Target, a DUF1488 family protein from Burkholderiaceae: MIMFDGVIVAAEWFDEKRYGEYRGNGMTPQQAQAWVNAVELTEIFQGISLEKAKEFAYFIARLWDEAIKQNFPDEVTRASVVLEADLGEVFVTIGEFSD

Starting nanobody: EVQLLESGGGEVQPGGSLRLSCAASGFSSSLYDMSWYRQAPGKQREWVSVIYPVDGAFYAESVKGRFTISRDNAKNTLYLQMSSLRAEDTAVYYCAKFSRSFGSSYDYWGQGTLVTVKP

The target's site combines a helix bearing R18, E21, Y22 and N25, nonpolar surface at M27, W35 and F91, and the acidic E40, E43 and E89. All three binder CDR loops reach it. Every structure and outcome here is a computed prediction, not a measurement. Numbering is sequential along each chain and follows no antibody scheme. Each candidate is compared with the parent sequence, the best design up to that point.

## Candidate 1: positions 53 and 107

Together, P53->K in CDR2 and D107->N in CDR3 are predicted to impair binding severely. In the parent, P53 rests against target W35, while D107 lies near the similarly charged target E43. The candidate has no reliable modelled pose. Lysine may suit the nonpolar surface poorly, but the two replacements cannot be judged separately.

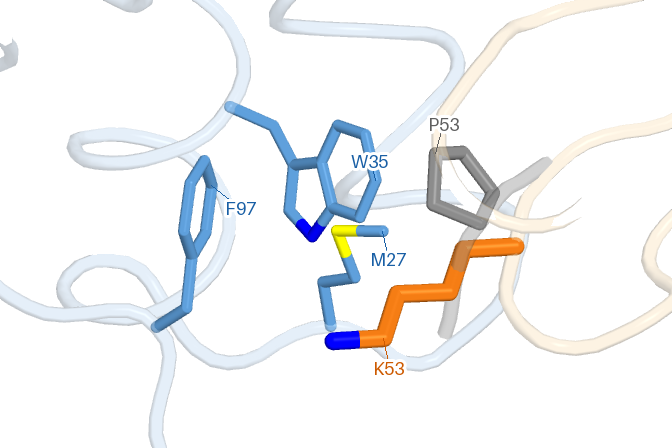
P53->K beside target M27 and W35, with the old side chain gray, the new one orange and target residues blue. The close-ups each come from a single predicted structure, whose polar contacts are dashed; the description keeps to bonds found in a majority of the models.

## Candidate 2: position 33

D33->R in CDR1 is predicted to impair binding greatly. The aspartate forms a salt bridge with target R18 and a hydrogen bond with target Y22. With arginine, the binder cannot be placed with confidence, plausibly because a positive charge now faces R18.

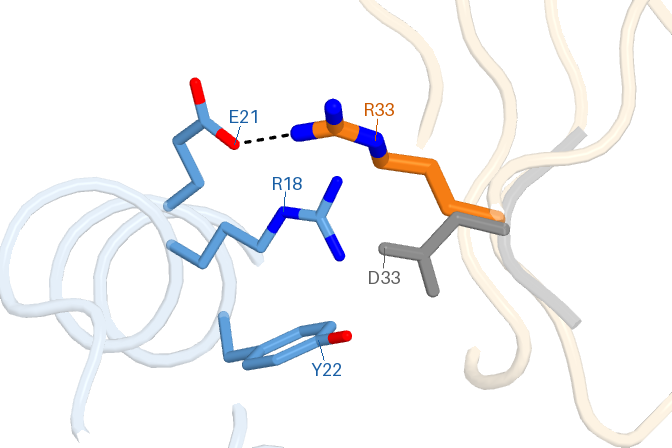
D33->R with target R18, E21 and Y22.

## Candidate 3: positions 56 and 106

Pairing G56->S in CDR2 with Y106->A in CDR3 sharply impairs predicted binding. G56 only grazes target N25, and Y106 has no consistent partner on the target, so contacts do not explain why the pose becomes uncertain. Either residue might support loop shape. The starting design remains the parent sequence.

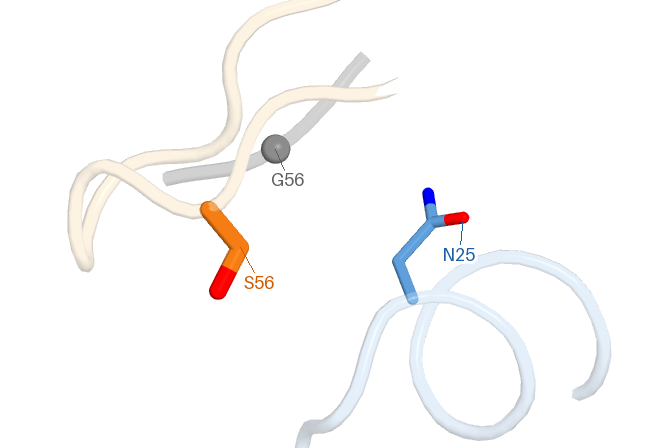
G56->S near target N25.

## Candidate 4: positions 54 and 57

The CDR2 replacements V54->L and A57->T are predicted to improve binding. Leucine keeps valine's contact with target M27 but leaves W35, and position 57 gives up its backbone hydrogen bond to target N25. Elsewhere, binder L31 takes over from R100 against target W35, P53 meets target Y22, and R100 bonds to the backbone of target A38. The benefit may come from this broader resettling and cannot be assigned to either replacement alone. Both are carried forward.

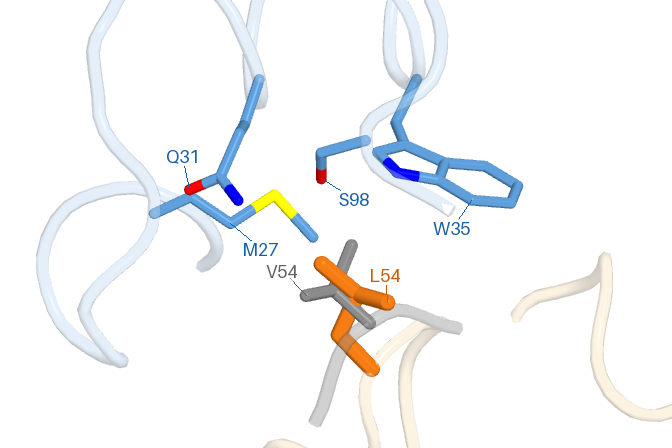
V54->L among target M27, Q31 and W35.

## Candidate 5: position 100

R100->H in CDR3 is predicted to impair binding heavily. R100 hydrogen-bonds to the target backbone at W35 and A38, and its own backbone bonds to target E40 and E43. Histidine lies against target W35 and F91 but makes none of those bonds. Arginine's reach and hydrogen-bond donors probably help seat the loop.

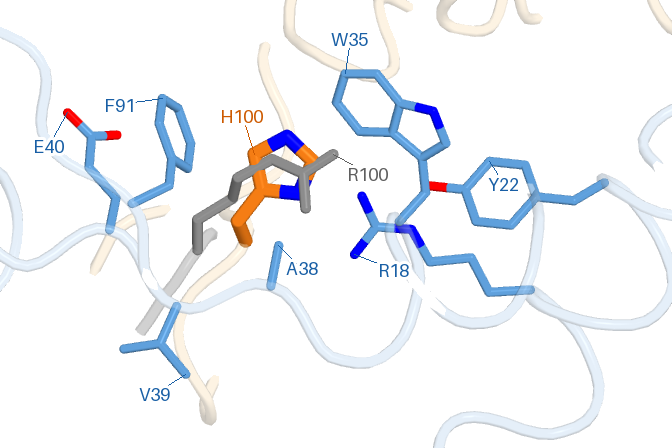
R100->H with target W35, A38, E40 and F91.

## Candidate 6: position 98

F98->R in CDR3 is predicted to improve binding greatly. Like phenylalanine, arginine lies against target R18, but it adds a salt bridge to target E21, and the backbone of binder S99 gains a hydrogen bond to R18. These gains apparently outweigh the cost of bringing two positive charges close together. R98 joins the parent sequence.

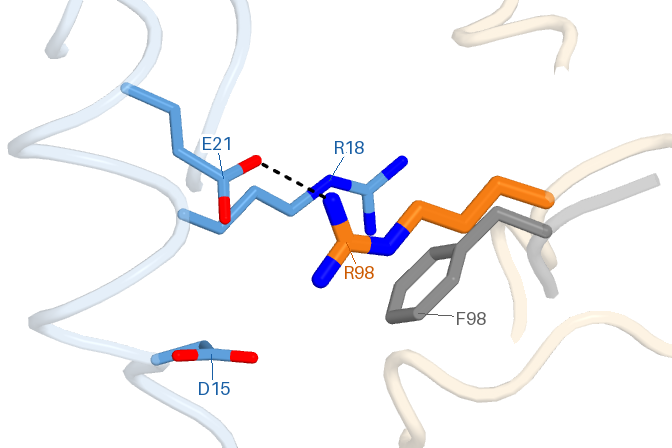
F98->R beside target D15, R18 and E21.

## Candidate 7: position 28

In CDR1, S28->E is predicted to impair binding. Serine bonds to target E89 through both its backbone and its hydroxyl, whereas glutamate retains only the backbone bond. Trading a donor for an acid beside another acid is the likely cost.

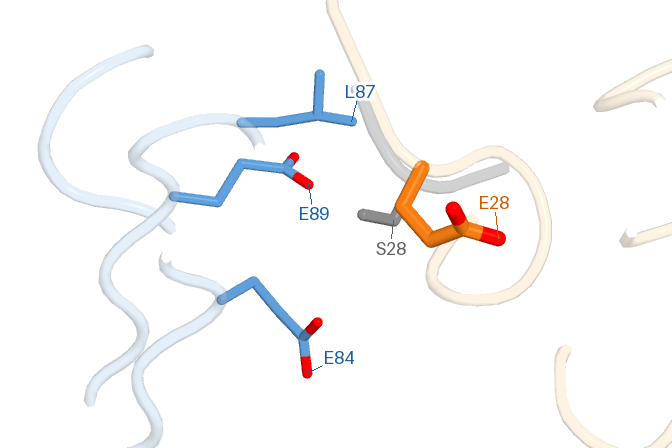
S28->E near target E84, L87 and E89.

## Candidate 8: position 106

Y106->R impairs binding in the prediction. Neither side chain touches the target consistently, so the effect is probably indirect. Binder S99 loses its hydrogen bond to target E43 and S101 its packing there, which new CDR2 contacts with target G24 and N25 do not appear to offset.

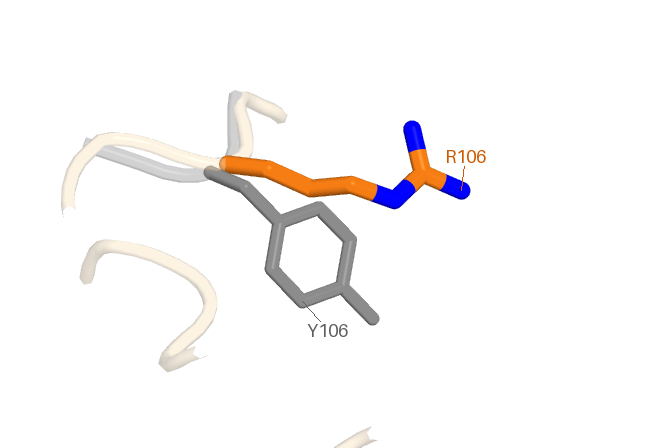
Y106->R, with no target residue near enough to be drawn.

## Candidate 9: position 52

Y52->A in CDR2 is predicted to impair binding severely. Tyrosine spreads across target E21, Y22 and N25 and hydrogen-bonds to E21, while alanine reaches only Y22. Binder P53 and F58 pick up contacts on this helix, but seem a poor substitute for the ring and its hydroxyl.

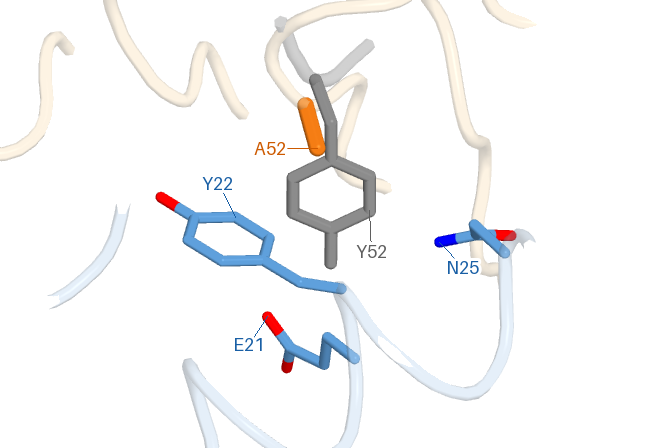
Y52->A facing target E21, Y22 and N25.

## Candidate 10: position 58

The CDR2 replacement F58->S is predicted to improve binding. Both residues merely brush target N25. Binder P53 gains contact with target M27, while T57 loses a backbone hydrogen bond to N25 that is present in this parent. These small shifts offer no clear explanation. S58 is carried forward alongside L54, T57 and R98.

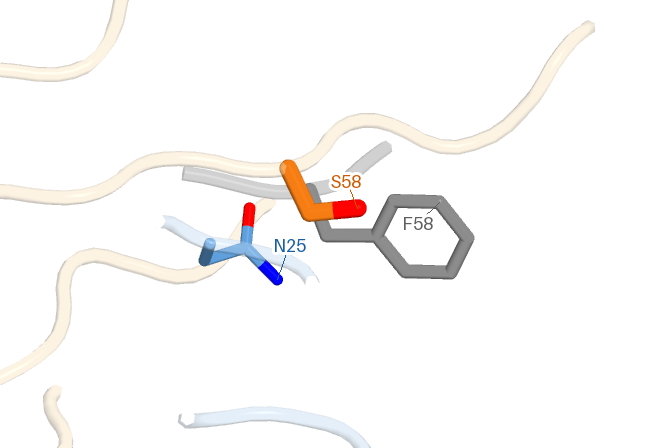
F58->S next to target N25.

## Candidate 11: position 52

With Y52->H, predicted binding is impaired. Histidine still covers target E21, Y22 and N25 but lacks the hydrogen bond to E21, although binder T57 and S58 gain bonds to N25. The penalty is milder than for alanine in an earlier parent, suggesting that tyrosine's ring and hydroxyl both contribute.

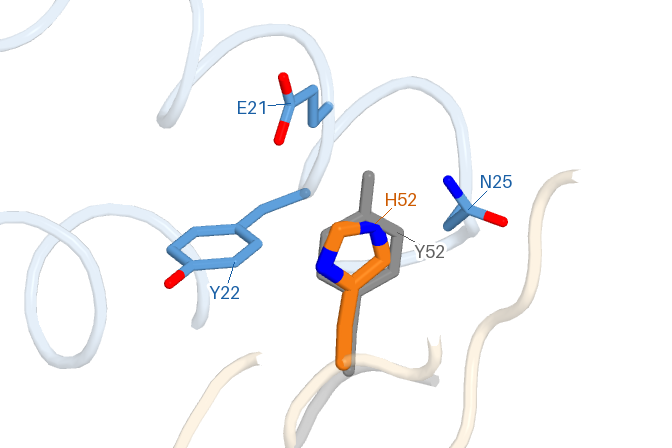
Y52->H against target E21, Y22 and N25.

## Candidate 12: position 98

R98->E is predicted to impair binding by a wide margin. Glutamate pairs with target R18, but the salt bridge to target E21 disappears, as does the bond from the binder's S99 backbone to R18. Matching the nearest charge is not enough: E21 appears to be the more valuable partner, perhaps because binder D33 already pairs with R18.

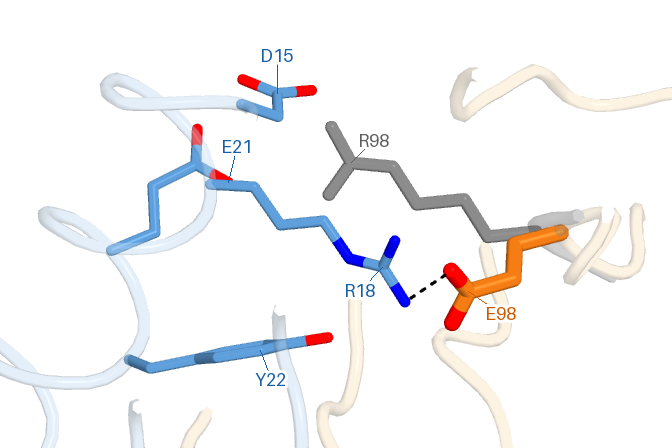
R98->E among target D15, R18, E21 and Y22.

## Candidate 13: positions 53 and 98

Combining P53->L with R98->Y is predicted to impair binding strongly. Leucine keeps proline's contacts with target M27 and W35 and adds Y22. Tyrosine rests on target R18 without bridging to E21, and binder Y52 also loses its hydrogen bond to E21. A weaker hold on E21 fits the other results at position 98, though leucine's share is unknown.

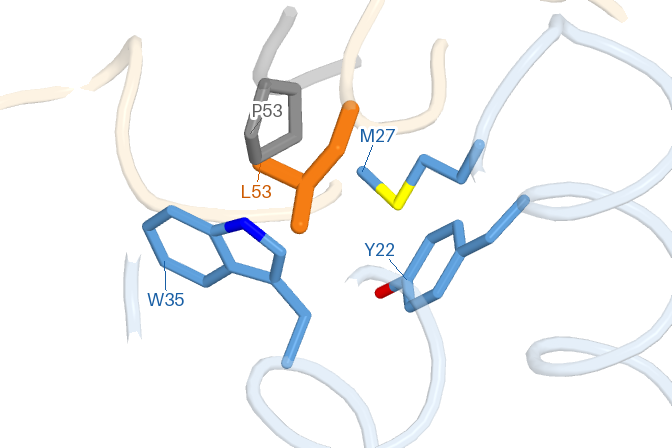
P53->L with target Y22, M27 and W35.

## Candidate 14: position 102

F102->Y in CDR3 is predicted to impair binding. Phenylalanine sits against target W13 and I44. Tyrosine exchanges that packing for a hydrogen bond to the backbone of target E43, and binder R100 loses its backbone pairing with target E40. The added hydroxyl seems to draw the ring off a useful nonpolar patch.

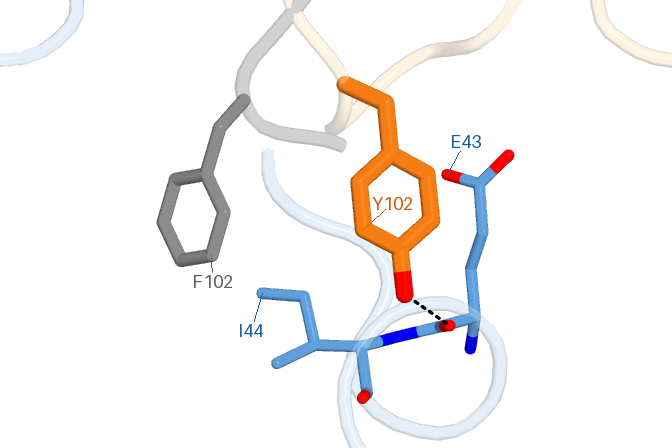
F102->Y near target E43 and I44, with the old binder laid onto the new pose.

## Candidate 15: position 100

R100->Y impairs modelled binding. Tyrosine packs broadly across target R18, W35, A38, V39 and F91 and preserves the backbone bonds to E40 and E43. It lacks arginine's hydrogen bonds to target Y22 and the W35 backbone. Keeping the loop's backbone attached may explain why it costs less than histidine does in an earlier parent.

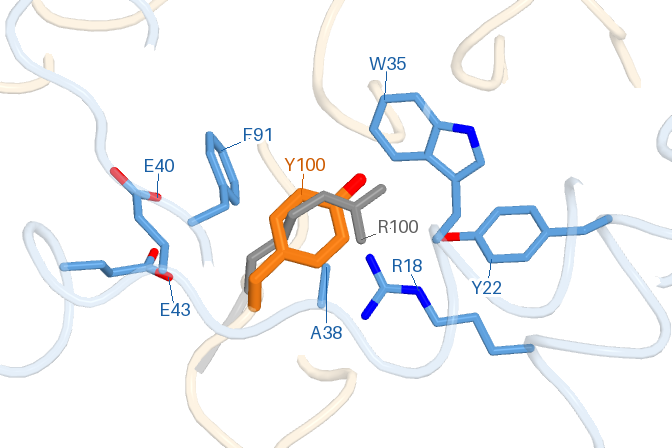
R100->Y surrounded by target R18, Y22, W35, A38, E40, E43 and F91.

## Candidate 16: position 104

In CDR3, S104->W is predicted to impair binding. Serine hydrogen-bonds to target D15, whereas tryptophan leans on target D15 and R18 without that bond. A small polar group probably suits this charged surface better than a bulky ring.

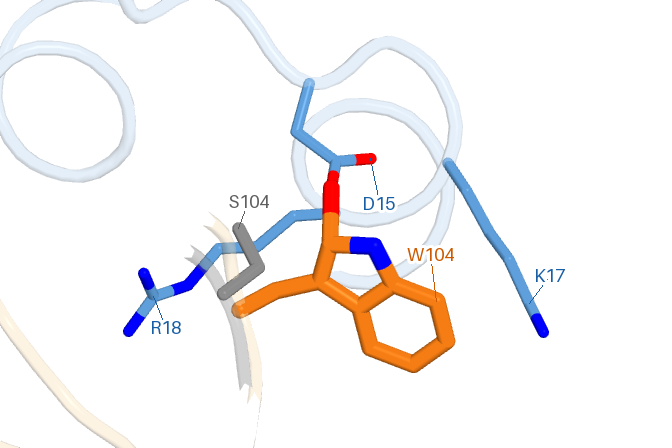
S104->W beside target D15, K17 and R18.

## The resulting design

Candidate 10 is the best overall, carrying V54->L, A57->T, F58->S and F98->R, and is predicted to bind far better than the start.

Its sequence: EVQLLESGGGEVQPGGSLRLSCAASGFSSSLYDMSWYRQAPGKQREWVSVIYPLDGTSYAESVKGRFTISRDNAKNTLYLQMSSLRAEDTAVYYCAKRSRSFGSSYDYWGQGTLVTVKP

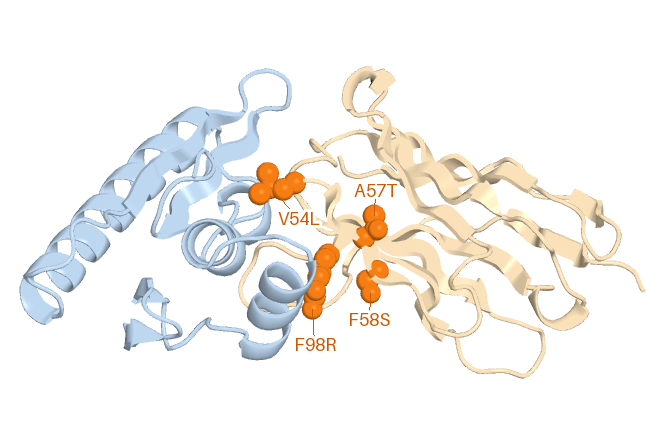
The whole final complex, with the target pale blue, the binder pale orange and side chains that differ from the start as orange spheres.

## What this target wants

The predictions favor a binder that engages both charges on the target helix. Binder D33 supplies an acid for target R18, while R98 and Y52 meet target E21 with a long cation and an aromatic hydroxyl. Arginine is also preferred at binder position 100, where it combines packing with hydrogen bonds to the target backbone.

Around this core, the predictions favor small hydroxyl side chains at binder positions 28 and 104, facing target E89 and D15, and a nonpolar ring at 102 against target W13 and I44. Binder P53 and L54 cover the surface around target M27, though neither position is varied alone. Serine is preferred to phenylalanine at 58, for unclear reasons.

The replacements to avoid, as modelled, are charge reversals at binder positions 33 and 98, smaller side chains at 52, rings at 100, an acid at 28, a ring hydroxyl at 102 and bulk at 104. Binder Y106 is also best retained, since replacing it impairs predicted binding even though it has no consistent contact with the target.